Scientist: The target is ribosomal RNA small subunit methyltransferase G from Anaeromyxobacter, and the binder is a nanobody.

Target sequence: MEPAFHAALSRGLAALALPVAPEALPRLERFADRLLAWNRKVNLTTITDPAEVAEKHLVDSLLLLPLLDEVRTLLDLGSGAGLPGVPLACARPALEVTCCDSVAKKVAFVKAVAAELDLPVRAFAVRAEGDPEGEKLPRADAVVSRALSDPERWVPLGVRYLAPGGTLFAMLGREADEARLAAIGAASGLALVDVSRFELPLSRSARAIARWRAR

Starting nanobody: AVQLQASGGGFVQPGGSLRLSCAASGFTESIAVMGWFRQAPGKEREFVSAIYLVLGYTYYADSVKGRFTISRDNSKNTVYLQMNSLRAEDTATYYCAAAVEPTSKVFRREVYAYWGQGTQVTVSS

A model of the two together, with the target as the first chain:
């Protein structure tokens, strides 16, 4: 990867105080390298600039990392090219990640890169419609989606995949009203834990992380 | 010198409220996490709450969820603990703590290298 990738990744991790061990950096770099190589033939991402890949894909995916200490299993619904699931597994190899996306070529990429990096990542070409047993998807300690930005659709869907005591995450590009997010959660039997708002350190792109747990 | 100054303790009736604050000064490193621990007489120091300063992520012990709220003012390196619906079992000395190394293990007192002297909270009729 280019020097600009390393600089952006290092700066982004430091500025946000993300707890990424040095051993994870080669895995993250390899993931990004494979993402860009596959993207030439498979449309995995519109973001191809190395510094933007470092921040908008890797740093962005790793935003959840401080919240995952007690999490053993994570389900990434609508994962696309494995975002945020694969970067999280790179940073925490003991984290068991399942990625799900309806697009078979994206799932093929996730399988290939997970095998290359020897990560405990499974990937399934299935559309998640709220039936984990029929879809052969697990219930997980953490359920996340970066692709679904509408909490009114995401929360009722995602709650069906939570293990007991699990946490549902929304990775939002623009902030949503906290009272609305709480009401959406309540309709699905969940309490809003918090909404954290910040900017990515290089692009200054606005980000919000919302999370819910069972009452 | 590095200092964590906790304040806001006092006496309150059950069901009442208090607001604690902890101001950090003298740090040459960025603080990653600030938190609150408490110790009742004859008991071990236990985790209460923490906040990841840059990201704003909050953490709560199960015993205080829904009653306590942690917040921050990064411009002053200060954290606050709003304690509502106080109970007799909340009676303790409350200690502020800080971690300069990024960590996801915020519930563990071992990750906090810096500690304040504490402030007393007493909940009694």
């Amino acid at each position: 990867m280019e020097p600009a990738f390393h600089a952006a990744l290092s700066r982004g991790l430091a500025a946000l105080a993300l707890p990424v061990a040095p051993e994870a950096l080669p895995r993250l770099e390899r993931f990004a390298d494979r993402l860009l190589a596959w993207n030439r033939k498979v449309n995995l991402t519109t973001i191809t600039d190395p510094a933007e890949v470092a921040e908008k894909h890797l740093v962005d995916s790793l935003l959840l990392l401080p919240l995952l200490d007690e999490v053993r299993t994570l389900l990434d619904l609508g994962s696309g090219a494995g975002l945020p699931g694969v970067p999280l597994a790179c940073a925490r190899p003991a984290l068991e990640v399942t990625c799900c996306d309806s697009v078979a070529k994206k799932v093929a990429f996730v399988k290939a890169v997970a095998a290359e990096l020897d990560l405990p990542v499974r990937a399934f070409a299935v559309r998640a419609e709220g039936d984990p047993e029929g879809e052969k998807l697990p219930r997980a300690d953490a359920v996340v989606s970066r692709a679904l930005s509408d909490p009114e659709r995401w929360v009722p869907l995602g709650v069906r995949y939570l293990a007991p005591g699990g946490t549902l995450f929304a990775m939002l590009g623009r902030e949503a009203d906290e009272a609305r997010l709480a009401a959406i959660g309540a309709a699905s039997g969940l309490a809003l834990v918090d909404v954290s708002r910040f900017e990515l350190p290089l692009s200054r792109s606005a980000r919000a992380i919302a999370r819910w747990r069972a009452r | 010198a590095v200092q964590l100054q906790a304040s806001g303790g006092g006496f309150v009736q059950p069901g009442g409220s208090l607001r604690l604050s902890c101001a950090a000064s003298g740090f040459t490193e960025s603080i990653a996490v600030m938190g609150w621990f408490r110790q009742a007489p004859g008991k071990e120091r236990e985790f209460v709450s923490a906040i990841y300063l840059v990201l704003g992520y909050t953490y709560y012990a199960d015993s205080v969820k829904g009653r306590f709220t942690i917040s921050r003012d990064n411009s002053k390196n200060t954290v606050y603990l709003q304690m509502n619906s106080l109970r007799a079992e909340d009676t303790a000395t409350y200690y502020c703590a800080a971690a300069v190394e990024p960590t996801s293990k915020v519930f563990r007192r071992e990750v906090y290298a810096y500690w304040g002297q504490g402030t007393q909270v007493t909940v009694s009729s």

Where is the site?

Colleague: It spans the target's helix and loop at Ala15 to Pro19, another helix at Leu63 to Leu67, the acidic loop residues Asp69 and Glu70, and strands carrying Asp194, Ser196, Phe198, Ile209 and Arg211. All structures and outcomes here are computed, not measured. Numbering runs sequentially along each chain, without an antibody scheme.

Scientist: What do L55M, T103V and F107Y do to the starting nanobody?

Colleague: Predicted binding is about unchanged, so the start remains the incumbent, our running best. In CDR2, Met55 keeps leucine's contacts with target Leu16 and Phe198 and adds Leu18. In CDR3, position 103 still only grazes target Pro19, while Tyr107 settles against Glu70. Binder Tyr52 loses its hold on target Ala17, so gains and losses may cancel.

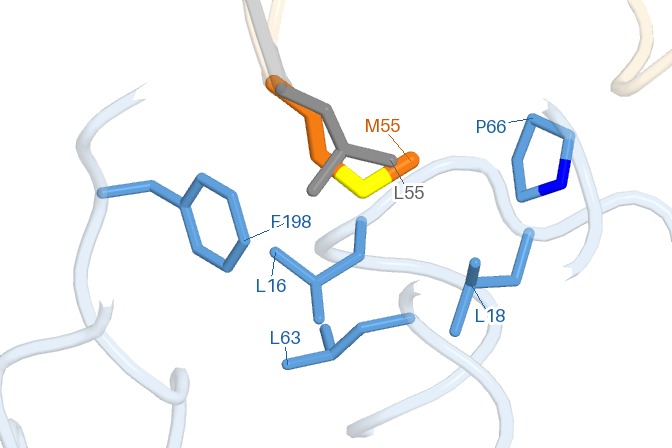
L55M, with the old side chain gray, the new one orange, and target Leu16, Leu18 and Phe198 among the blue residues. Dashes in these pictures mark polar contacts in a single prediction; the text goes by what most predictions agree on, which may be fewer bonds.

Scientist: And Y52F, L55I and G56A, all in CDR2?

Colleague: That variant ranks far lower. In the incumbent, Tyr52 hydrogen-bonds to the backbone of target Ala17, Leu55 lies against Leu16 and Phe198, and the Gly56 backbone bonds to Ser196. The variant cannot be placed reliably, and this trial alone singles out no substitution.

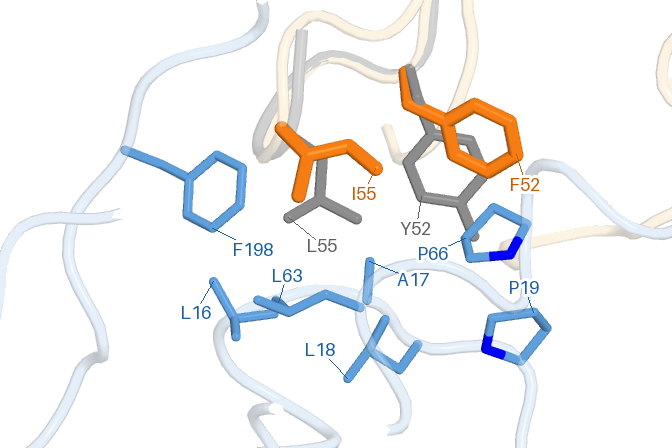
L55I and Y52F overlaid on the incumbent's pose, near target Leu16, Ala17, Pro66 and Phe198.

Scientist: What about V54W, Y57V and T58E?

Colleague: Together they are expected to hurt badly. Binder Val54 touches target Leu16, Tyr57 nestles between helix and strands, and Thr58 hydrogen-bonds to Asp194 and Arg211. No dependable pose emerges. Added bulk, a lost ring or a negative charge beside target Asp194 could each contribute.

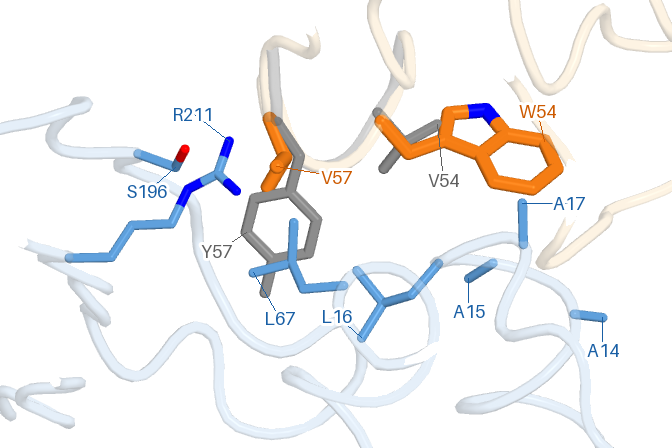
Y57V and V54W on the incumbent's pose, with target Leu16, Leu67 and Ser196.

Scientist: How does Y52F fare alone?

Colleague: It is far inferior by the score, with no trustworthy placement. Phenylalanine retains the ring that rests on target Ala17 and Pro66 but lacks the hydroxyl, suggesting that the bond to the target backbone matters. This substitution could suffice to explain the second trial.

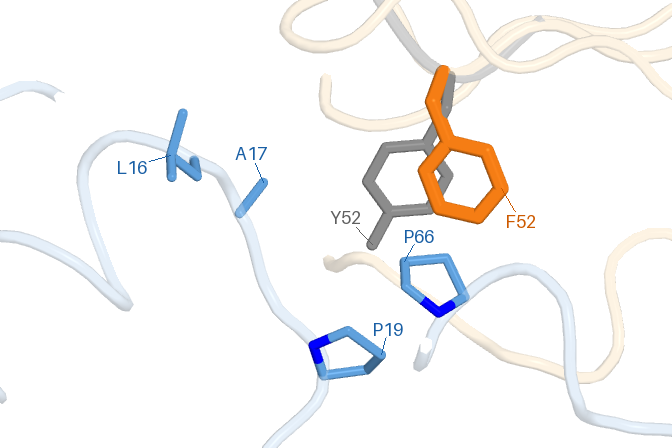
Y52F overlaid on the incumbent's pose, beside target Ala17 and Pro66.

Scientist: What happens with P102V, in CDR3?

Colleague: Predicted binding is sharply reduced. The proline sits against target Ala17 and Pro19, whereas the valine variant's position is uncertain. Valine is also nonpolar, so proline's shape or its restraint on the loop may be what counts.

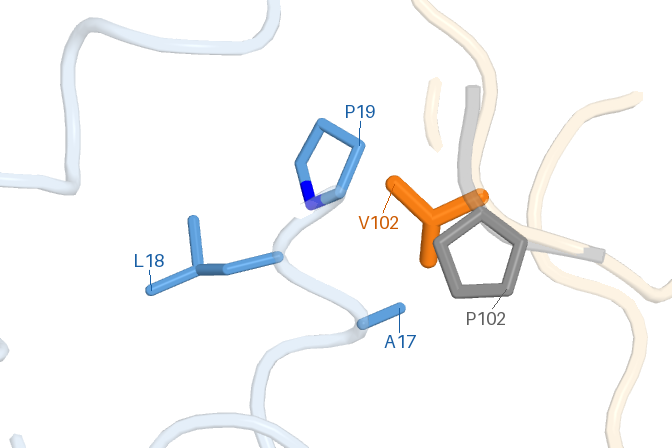
P102V on the incumbent's pose, with target Ala17, Leu18 and Pro19.

Scientist: And S104K, in the same loop?

Colleague: It is much less likely to bind, by the model. Serine fits against target Pro66 and Asp69. Lysine might seem a good partner for that aspartate, but no convincing complex forms, perhaps because a long side chain lacks room.

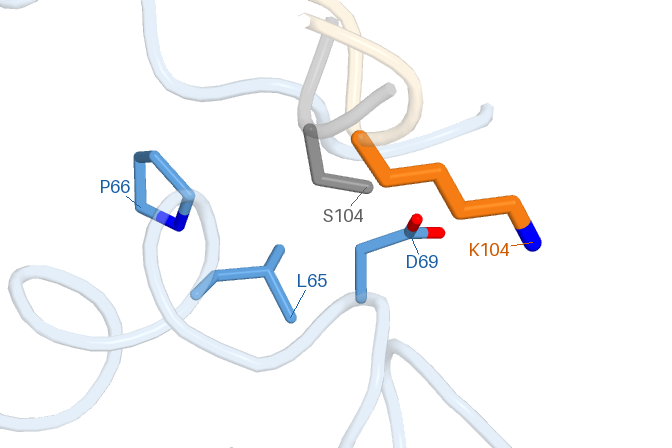
S104K on the incumbent's pose, near target Leu65, Pro66 and Asp69.

Scientist: What does Y52M do?

Colleague: It ranks far below the incumbent and has no reliable pose. Methionine offers neither the hydroxyl that bonds to target Ala17 nor the flat ring that meets Pro66, so hydrophobicity alone seems insufficient.

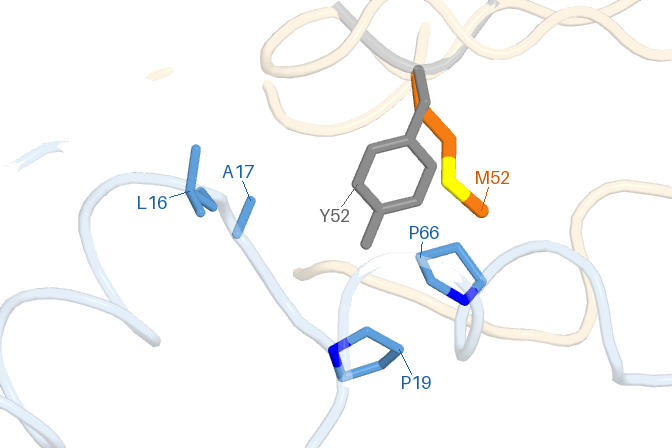
Y52M overlaid on the incumbent's pose, beside target Ala17 and Pro66.

Scientist: How about Y57R?

Colleague: This is expected to hurt greatly. Tyr57 bonds to the backbone of target Leu63 and contacts Leu63, Pro66, Leu67, Ser196 and Ile209. Arginine's contacts cannot be established, but its charge probably suits this largely nonpolar pocket poorly.

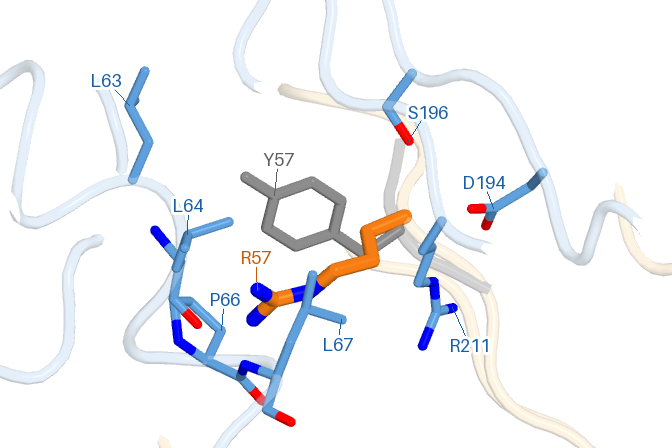
Y57R on the incumbent's pose, among target Leu63, Pro66, Leu67 and Ser196.

Scientist: What comes of G56Y, Y59A and F107Q?

Colleague: Predicted binding is improved, making this the incumbent. Where Phe107 barely reaches target Glu70, Gln107 hydrogen-bonds to Asp69 and Glu70. Tyr56 only brushes target Ser196 and Arg197, without glycine's backbone bond. Ala59 gives up tyrosine's bond to the target Pro66 backbone and its contact with Leu67, and binder Tyr52 lets go of Ala17. The new polar bonds may outweigh these losses, though no substitution is isolated.

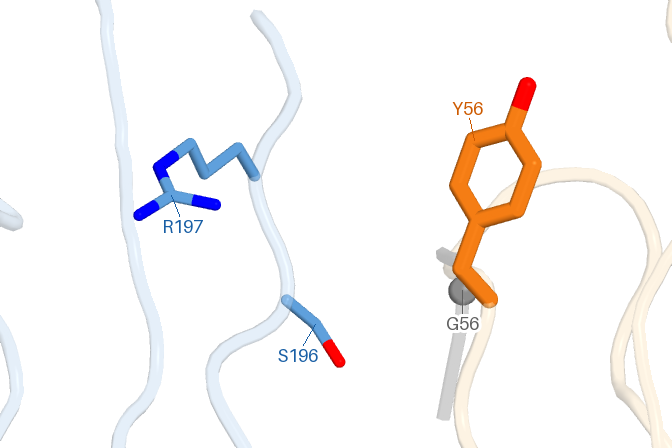
G56Y beside target Ser196 and Arg197.

Scientist: From that design, what does Q107R do?

Colleague: It ranks higher and is carried forward. Arginine replaces glutamine's hydrogen bonds with packing and a salt bridge to target Glu70, so a positive charge plausibly suits this acidic loop. Other contacts shift too: binder Val54 gains target Ala17, Tyr57 trades Ile209 for Phe198, and Thr58 loses its side-chain bond to Asp194.

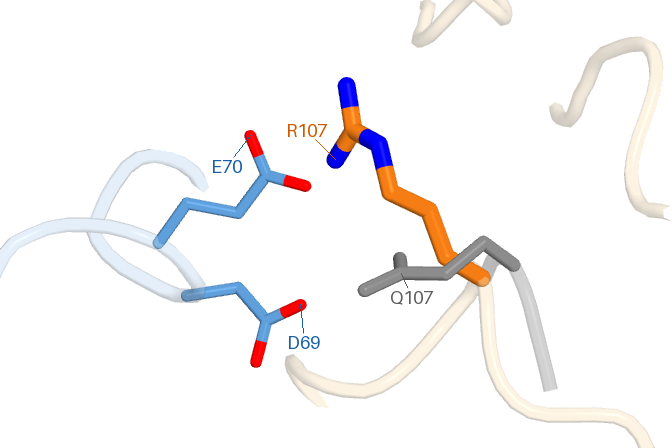
Q107R with target Asp69 and Glu70.

Scientist: And combining Y52F, Y57L and S104R?

Colleague: The result is far inferior by the score, without a credible pose. In this incumbent, Tyr52 bonds to the target backbone at Pro66 and Tyr57 at Leu63, while Ser104 lightly touches the surface around Pro66. Both hydroxyls vanish and a small residue becomes large, so several causes are possible.

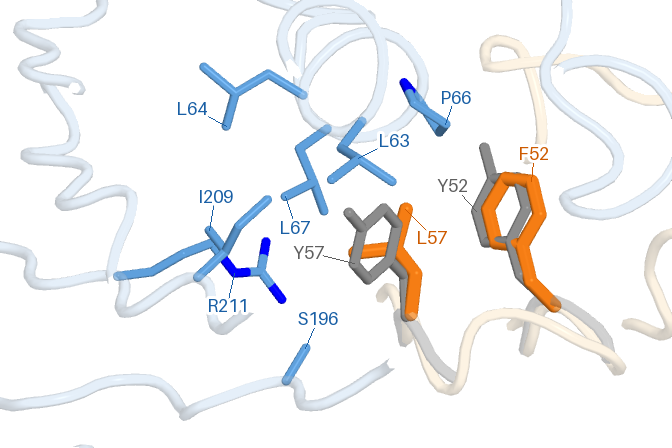
Y57L and Y52F on the incumbent's pose, near target Leu63, Pro66 and Leu67.

Scientist: What about Y57I by itself?

Colleague: Predicted binding is greatly reduced. Isoleucine still contacts target Pro66, Leu67 and Phe198, but loses the Leu63 backbone bond and the Ser196 contact. Even a new salt bridge from binder Arg107 to target Asp69 does not compensate. The pocket appears to need tyrosine's reach and hydroxyl as well as nonpolar packing.

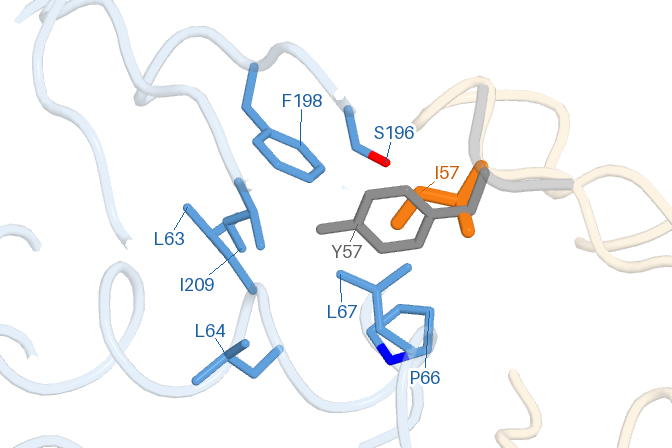
Y57I among target Leu63, Pro66, Leu67, Ser196 and Phe198.

Scientist: How do P102K, S104H and R107H fare?

Colleague: They rank far lower, and the binder's placement becomes uncertain. They remove the proline against target Ala17 and Pro19, enlarge the serine near Pro66, and replace Glu70's salt-bridge partner with a mostly neutral histidine. Their separate effects are unresolved.

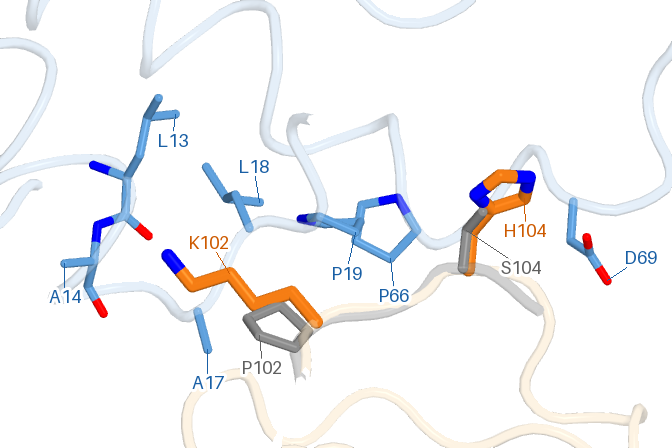
S104H and P102K on the incumbent's pose, with target Ala17, Pro19, Pro66 and Asp69.

Scientist: What does A59Y do?

Colleague: It is expected to help, and the variant becomes the incumbent. Alanine makes no lasting contact, whereas the restored tyrosine bonds to the backbone of target Pro66 and leans on Leu67. Binder Tyr52 regains target Ala17, and the Tyr56 backbone bonds to Ser196. The earlier triple substitution therefore probably ranks higher despite Y59A.

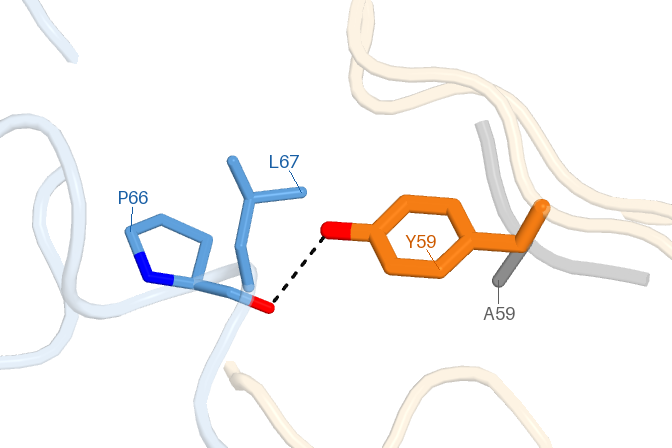
A59Y beside target Pro66 and Leu67.

Scientist: And V54W, Y57D and P102W?

Colleague: By the model, that variant is much less likely to bind. It yields no dependable complex, so the reasons are inferred. Tryptophans may crowd target Leu16, Ala17 and Pro19, where valine and proline fit, and aspartate puts a short, charged side chain in Tyr57's pocket.

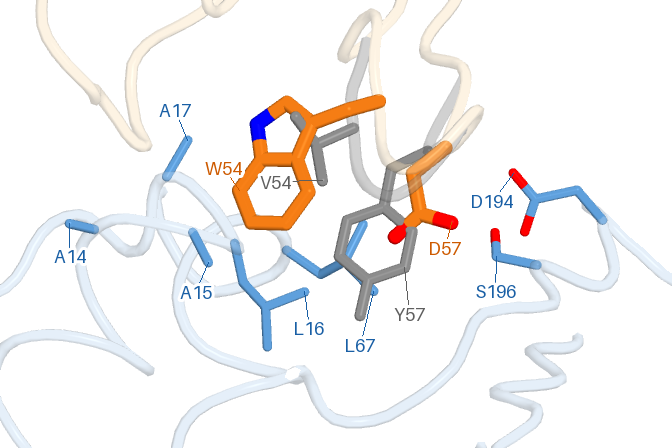
Y57D and V54W on the incumbent's pose, near target Leu16, Leu67, Asp194 and Ser196.

Scientist: Which design is best overall?

Colleague: The incumbent after A59Y, which differs from the start by G56Y and F107R. It ranks far above the start, with a confidently predicted interface.

Final nanobody: AVQLQASGGGFVQPGGSLRLSCAASGFTESIAVMGWFRQAPGKEREFVSAIYLVLYYTYYADSVKGRFTISRDNSKNTVYLQMNSLRAEDTATYYCAAAVEPTSKVRRREVYAYWGQGTQVTVSS

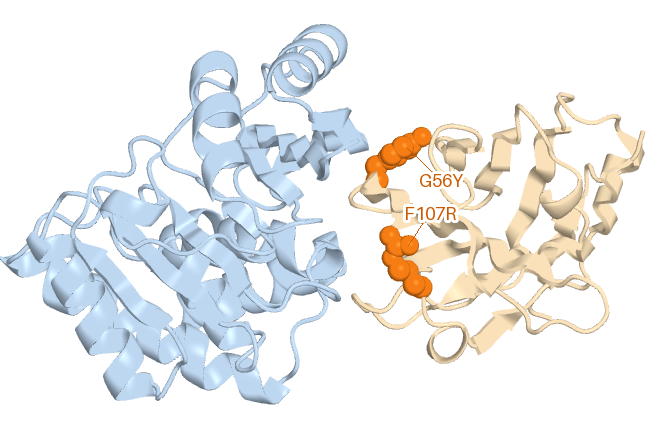
The whole final complex, with the target pale blue, the binder pale orange, and binder Tyr56 and Arg107 side chains as orange spheres.

Scientist: So what does this target want from a binder?

Colleague: The predictions favor CDR2 tyrosines at 52, 57 and 59, which pack around target Pro66 and Leu67 while hydrogen-bonding to the target backbone. Nonpolar Val54 and Leu55 cover target Leu16, and the binder backbone at 55, 56 and 58 bonds to the target's strands. Position 56 accommodates tyrosine, though its own benefit is untested. In CDR3, they favor proline at 102, a small residue at 104, and positive charges at 105 and 107 facing target Asp69 and Glu70. They argue against replacing the tyrosines at 52, 57 and 59, even with other hydrophobic residues, giving up Pro102, or putting bulk at 104.